# Designing a nanobody against an LC3 gamma-like protein

Our target is the metazoan microtubule-associated protein 1 light chain 3 gamma-like protein.

Target sequence: MPPYEKSMEVMPFKQRKCLATRKDEVCTIRSKFPNKLPVIVERYLREKKLPLLDKSKFLVPNELTLGQFVSLLRSKIALEASQALYLLVSGKNMSCLSASMGEVYSQFRDPDGFLYMTYASQDMFG

Starting nanobody, numbered sequentially along the chain: DVQLQASGGGSVQAGGSLRLSCVASQNISSFLAVGWYRQVPGSQRERVALIDLYGTSYAGSVEGRFTISRDNAKNSIYLQMNNLKPEDSAVYYCRADNLLPYWGQGTQVTVSS

Predicted starting complex, target first:
Amino acid sequence: MPPYEKSMEVMPFKQRKCLATRKDEVCTIRSKFPNKLPVIVERYLREKKLPLLDKSKFLVPNELTLGQFVSLLRSKIALEASQALYLLVSGKNMSCLSASMGEVYSQFRDPDGFLYMTYASQDMFG
Amino acid sequence: DVQLQASGGGSVQAGGSLRLSCVASQNISSFLAVGWYRQVPGSQRERVALIDLYGTSYAGSVEGRFTISRDNAKNSIYLQMNNLKPEDSAVYYCRADNLLPYWGQGTQVTVSS
Repeated sequence: MPPYEKSMEVMPFKQRKCLATRKDEVCTIRSKFPNKLPVIVERYLREKKLPLLDKSKFLVPNELTLGQFVSLLRSKIALEASQALYLLVSGKNMSCLSASMGEVYSQFRDPDGFLYMTYASQDMFG
Repeated sequence: DVQLQASGGGSVQAGGSLRLSCVASQNISSFLAVGWYRQVPGSQRERVALIDLYGTSYAGSVEGRFTISRDNAKNSIYLQMNNLKPEDSAVYYCRADNLLPYWGQGTQVTVSS
């Protein structure tokens, strides 16, 4: 158990913060950064190969493509081109890399206003 | 294809400083992210420092001691390493990201106790 090597955000964001707090955070973010999308990215709970991100909260430009966002995440955890990373929303693998993050947010945002994504080294269906 | 040339490694005693440089063959402002990574034999490469659209970020083990910077006019990325520890000994790589990662060749940093 090397706790200092793990992200400080080991508990899921929804379990660390109540609904009212999460809504207030989104309201503040949207007020200060109207062209940015509040996104929570977390490692799949049972993932064993991929490292934790340093932070789970991201303010993502509306125009950024899903593929560009995946590339930014890969850079943050130092993945080689040969290493797989899947992004999941509501259990669904997000495979349309040309979609804008604005389109993804619009379709999949949580009622609290955050878009929640999970990353894993394996497709959850296979 | 993107070419990255890293330099500035060497041997230094604990507590010392080194500055790594990386020169890119194309405009570094065109990348989604630029950064420094390191590898100890037998381990995977780990992120040391990164500049992206979210600003700068550091591995916890180097925060407060290392500073990443860039100079767009010189097409260069730097890593200032202060208060070096033996645990910092590794091969250091610069990397630039767009949709694919591009690596520089490594530069060895050796910190003796």

Every structure and every effect on binding here is computed rather than measured.

## CDR3 and the target's loop

We begin with R95A in the binder's CDR3, and the predicted affinity falls sharply. In the starting design, which is our parent, R95 forms a hydrogen bond to the backbone of target L79, in a loop. Alanine has neither the reach nor the donor groups for that bond, and the variant cannot be placed reliably on the target. I infer that the arginine is an anchor, and it stays.

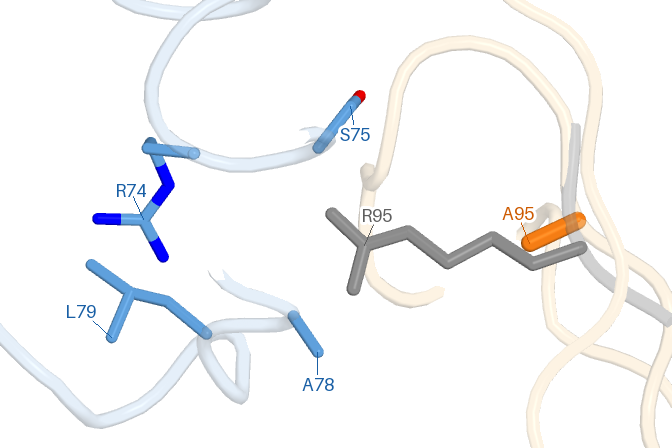
R95A, with the old side chain in gray, the new one in orange, and target R74, S75, A78 and L79 in blue. Here and below, any dashes link polar atoms that lie close in one sampled model; a bond that most other predictions lack is treated as absent in the text.

The next step pairs R95W with P101L, and my guess from the prediction is that they weaken binding greatly. Tryptophan replaces the arginine that reaches target L79, while leucine replaces a proline resting against target A81. No convincing complex emerges. We cannot divide the blame, and we keep neither mutation.

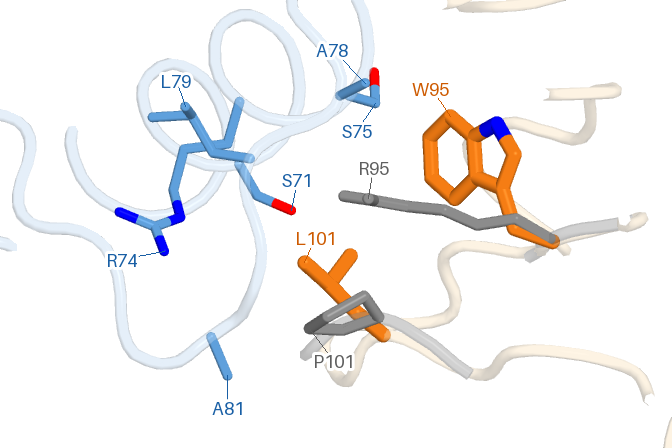
R95W and P101L laid onto the parent's pose, near target S75, A78, L79 and A81.

Now D97G, also in CDR3. The computed verdict is a roughly equivalent binder. The aspartate lies against target S75. Glycine makes no lasting contact, but binder R95 now packs on that serine, which may compensate. The parent stays as it is.

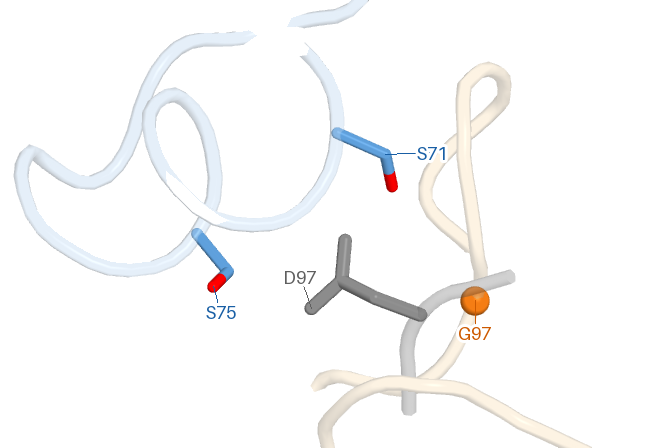
D97G beside target S71 and S75.

With P101G, the binder is predicted to hold the target less tightly. The proline ring that touches target A81 is gone, and the binding pose becomes uncertain. Proline also stiffens a loop where glycine loosens it, so either packing or rigidity could be at stake. We keep P101.

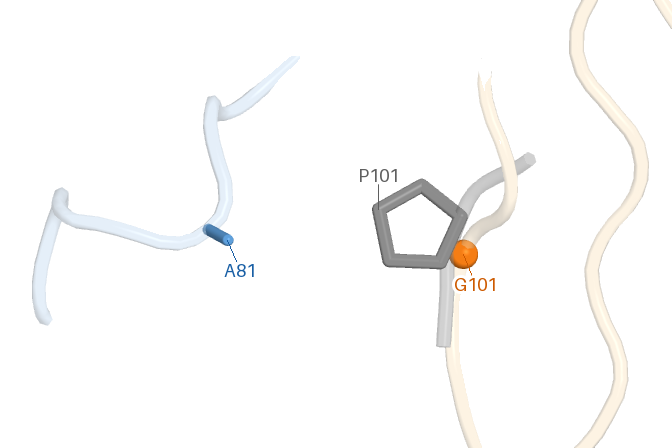
P101G beside target A81.

## Around the three CDRs

With T56I in CDR2 and L99Y in CDR3, the binder is expected to outbind the parent. Position 56 has no stable contact with the target before or after. At 99, tyrosine lies on target G67 and Q68, as leucine does in the parent. A flat ring may suit the helix surface that a glycine leaves open, but neither mutation is tested alone, so neither gets the credit. Both go into the new parent.

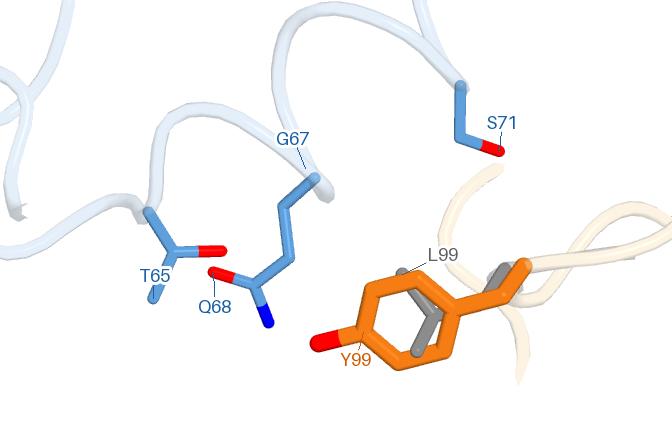
L99Y with target T65, G67, Q68 and S71.

Honestly, the I28V mutant looks like a wash in the prediction. This CDR1 position makes no persistent contact with either side chain, so trimming one carbon presumably changes little that the target can feel. We stay with I28.

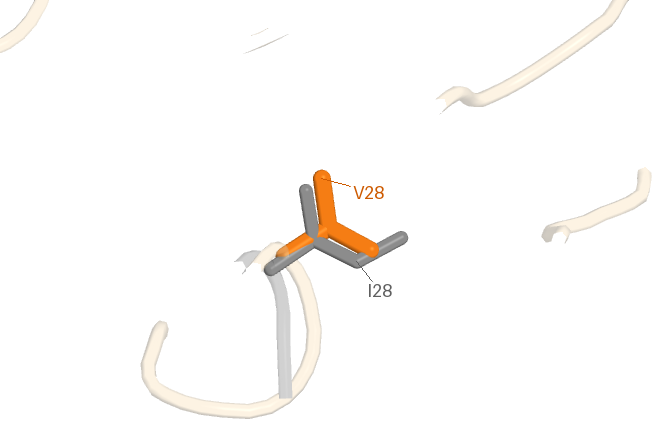
I28V, with no target residue close enough to be drawn.

## CDR2, between the target's strand and helix

Take Y54Q, which gives a loss in predicted affinity. The binder's tyrosine packs against target F58, on a strand, and K76, on a helix. Glutamine keeps the F58 contact and adds a hydrogen bond to the backbone of target L59, but lets go of K76. Apparently the new bond does not pay for the lost ring, and the parent is unchanged.

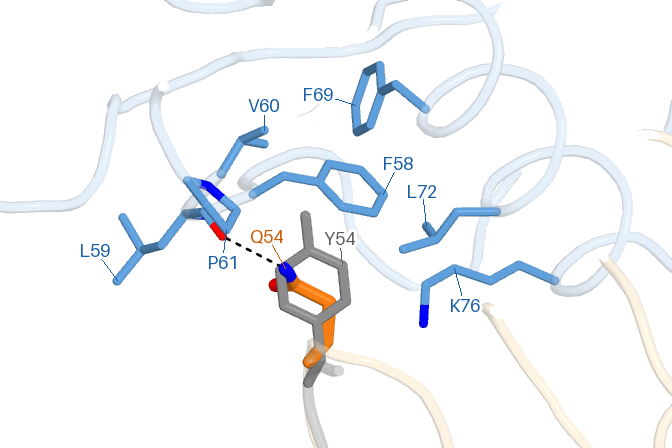
Y54Q among target F58, L59, V60, L72 and K76.

Next door is L53I, and my reading of the prediction is that it strengthens binding. Leucine touches target P61, L64 and L72, a hydrophobic patch, while isoleucine here touches P61 and L72. Elsewhere, binder L32 gains contact with target L72, and binder Y99 gains a hydrogen bond to target T65. Branching closer to the backbone may help the neighbouring loops settle, although the contacts at 53 alone do not explain the gain. This becomes the parent.

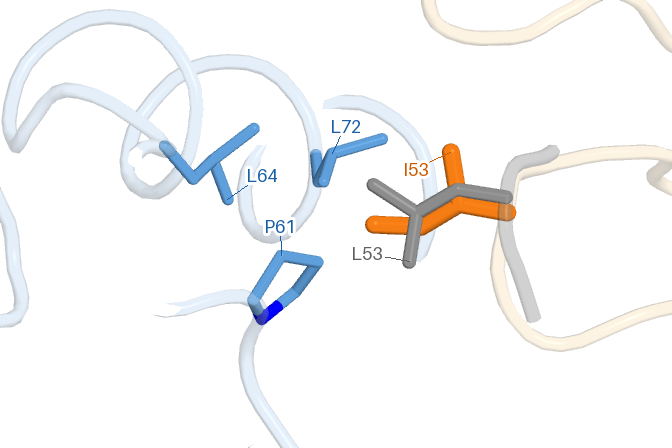
L53I against target P61, L64 and L72.

Consider Y54L together with D97M. The computed verdict is an impaired binder. Leucine keeps target F58 and K76 and also reaches V60, F69 and L72, while position 97 shifts from target S75 to S71. But binder R95 trades its bond to the target's L79 backbone for one to S75. Binder R45 loses a salt bridge with target E80, and binder I53 comes off target L72.

So broader packing in one place can come with losses elsewhere. We cannot say which mutation is responsible, and both are dropped.

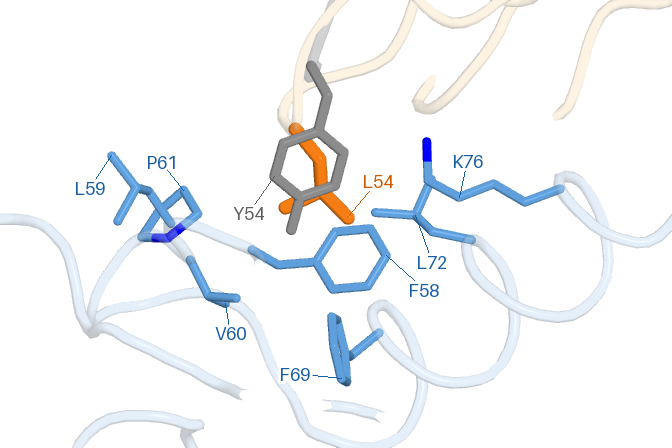
Y54L among target F58, V60, F69, L72 and K76.

With I53K, the modelled binder holds the target far less tightly. Isoleucine rests on target P61 and L72, and with lysine there is no dependable pose to inspect. The likely trouble is the cost of taking a charge out of water and pressing it onto a nonpolar patch. I53 stays.

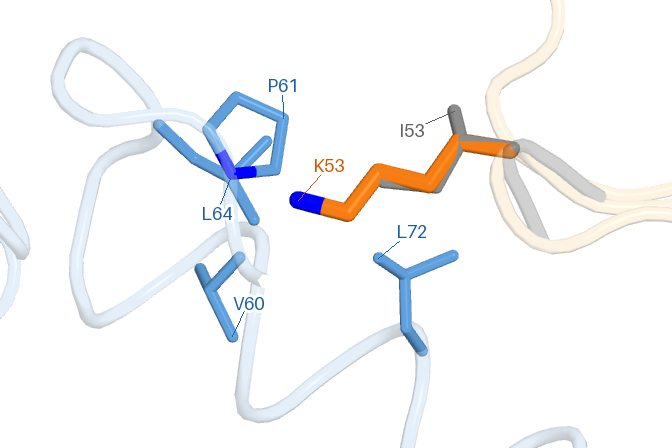
I53K laid onto the parent's pose, with target V60, P61, L64 and L72.

With L50F in place, the binder is expected to underperform the parent. Both side chains lie on target S75 and K76, so look at the surroundings. In the binder's framework, Y37 loses its hydrogen bond to the target's S75 backbone and its contact with A78, and R45 loses its salt bridge to target E80.

New contacts do appear: binder R47 bonds to the S75 backbone, and binder R95 and P101 touch target A78 and E80 respectively. I suspect the larger ring pushes the interface into a poorer arrangement. We keep L50.

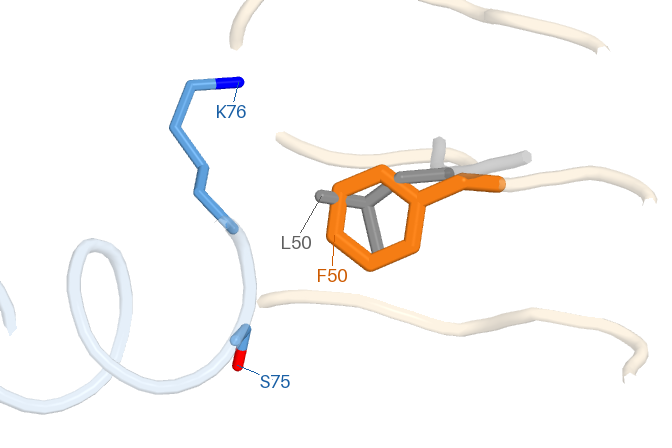
L50F against target S75 and K76.

Then comes Y54R, with a large loss in predicted affinity. The ring between target F58 and K76 is gone, and the variant finds no clear position on the target. Arginine would bring a positive charge next to both a lysine and hydrophobic side chains, which plausibly explains the result. The parent stands.

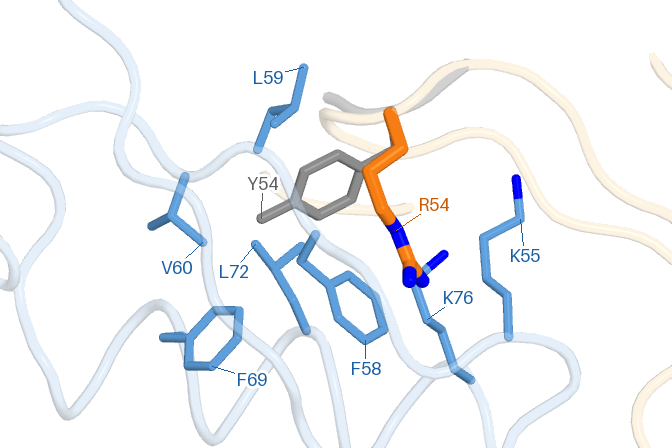
Y54R laid onto the parent's pose, near target K55, F58, L72 and K76.

For Y54F, my guess from the prediction is stronger binding. Only a hydroxyl is removed, yet the ring now meets target V60, F69 and L72 as well as F58 and K76. This suggests a hydrophobic pocket that accepts a plain ring more readily than one with a polar tip. The bond from binder Y99 to target T65 disappears, so it seems dispensable.

Recall that leucine reaches the same pocket residues, but its pairing with D97M prevents a clean comparison. F54 joins the parent.

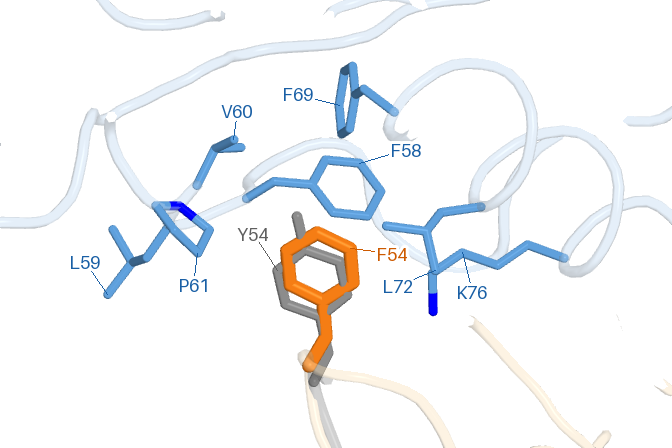
Y54F among target F58, V60, F69, L72 and K76.

Frankly, the F54K mutant looks like a big step backward in the prediction. Phenylalanine spans the pocket from target F58 to K76, whereas the lysine variant yields no trustworthy complex. As with arginine, a flexible, positively charged chain seems ill suited to this oily site. We keep F54.

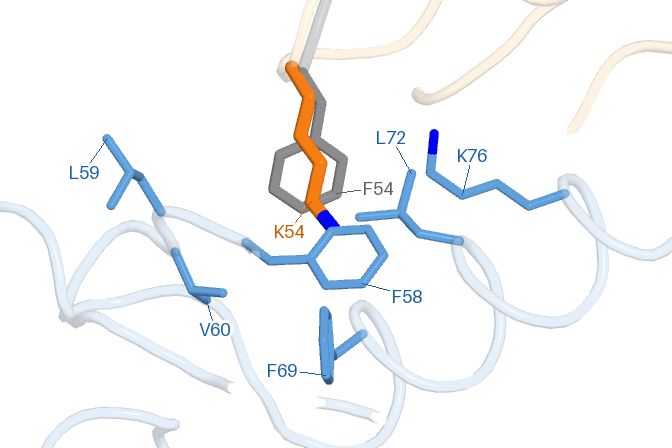
F54K laid onto the parent's pose, with target F58, V60, F69, L72 and K76.

## Along the target's helix and the adjoining pocket

Turn to A33Y in CDR1. The computed verdict is a severely impaired binder. Alanine only grazes target L72 and S75, and with tyrosine the binder has no well-defined pose. A light contact need not mean there is room to spare, and the ring is probably too large to fit against the helix. A33 stays.

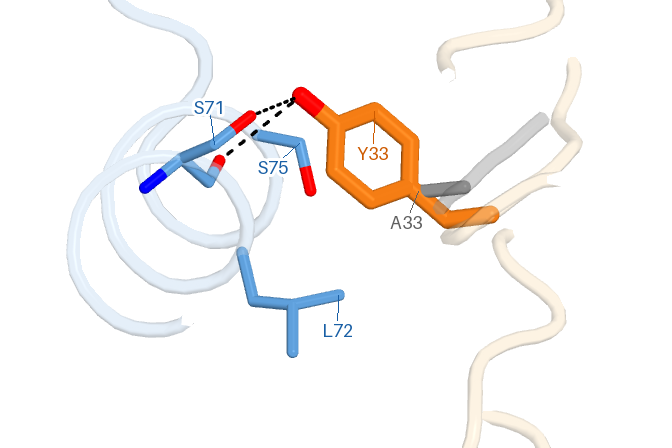
A33Y facing target S71, L72 and S75.

With F54D, the binder is predicted to bind much less tightly. Aspartate does form salt bridges with target K55 and K76. However, the packing on target F58, V60, F69 and L72 is gone, and binder I53 loses the contact it has with target L64 in the current parent. Even a complementary charge seems unable to replace a filled hydrophobic pocket, so F54 remains.

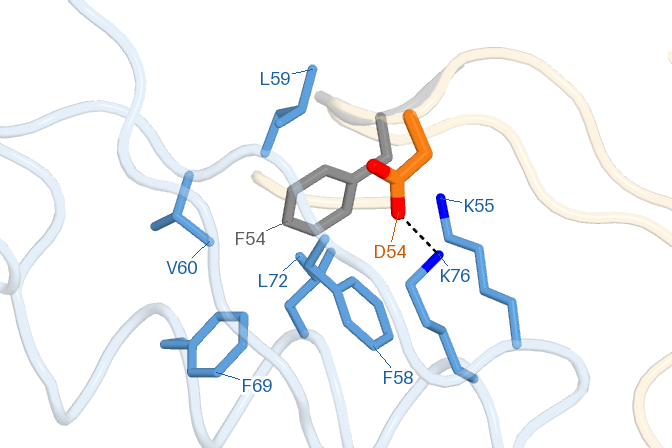
F54D with target K55, F58, V60, F69, L72 and K76.

With Y99P in CDR3, the binder is expected to roughly match the parent. Proline gives up the packing on target G67 and Q68, and binder D97 comes off target S75, but the backbone hydrogen bond from position 99 to target S71 survives. The backbone may matter more here than the side chain, another reason not to credit tyrosine alone for the earlier paired gain. The parent keeps Y99.

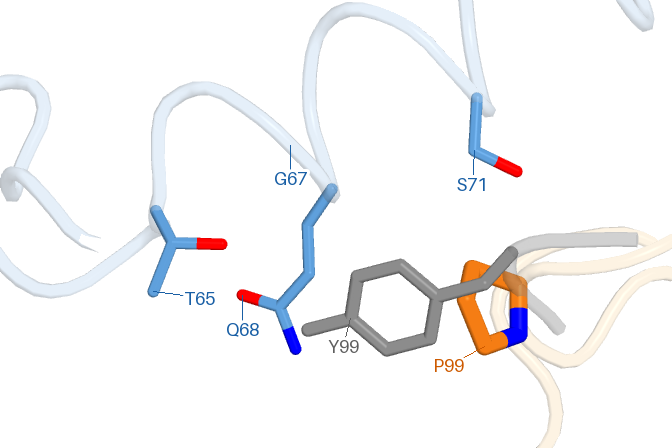
Y99P with target T65, G67, Q68 and S71.

## The whole interface

The best design carries L53I, Y54F, T56I and L99Y. It is predicted to bind far better than the starting nanobody, and its interface is modelled with confidence.

Final sequence: DVQLQASGGGSVQAGGSLRLSCVASQNISSFLAVGWYRQVPGSQRERVALIDIFGISYAGSVEGRFTISRDNAKNSIYLQMNNLKPEDSAVYYCRADNYLPYWGQGTQVTVSS

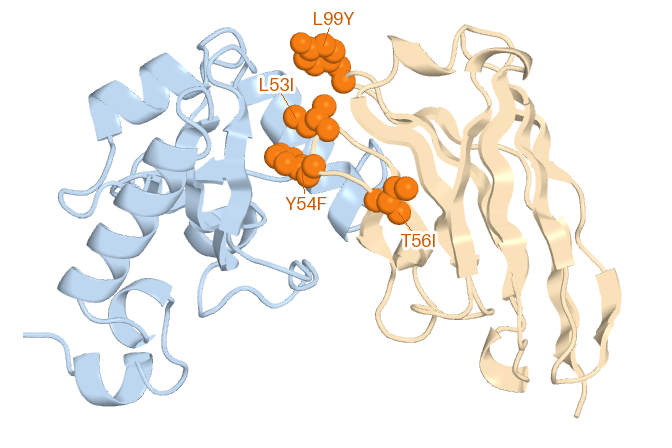
The final complex, with the target in pale blue, the binder in pale orange, and the side chains that differ from the start as orange spheres.

So what does this target want? The predictions favor a hydrophobic centre in the binder's CDR2. Phenylalanine at 54 fills the pocket formed by target F58, V60, F69, L72 and K76, and isoleucine at 53 covers target P61, L64 and L72. In CDR3, they favor arginine at 95, bonded to the target's L79 backbone, and proline at 101, against target A81. Facing the helix, they prefer leucine at 50 and alanine at 33 to the larger rings tried.

Polar contacts surround this centre, although no step tests them directly. Binder D52, R47 and R45 form salt bridges with target K76, D54 and E80 respectively, while binder Y37 and W103 hydrogen-bond to the target's S75 backbone and to E80. Binder positions 28, 97 and 99 each tolerate a substitution, and the contribution of I56 is unresolved.

The predictions argue against a positive charge at 53, a polar or charged side chain at 54, added bulk at 33 or 50, and giving up R95 or P101. Above all, they favor well-fitted nonpolar packing in the pocket, even over a new hydrogen bond or salt bridge.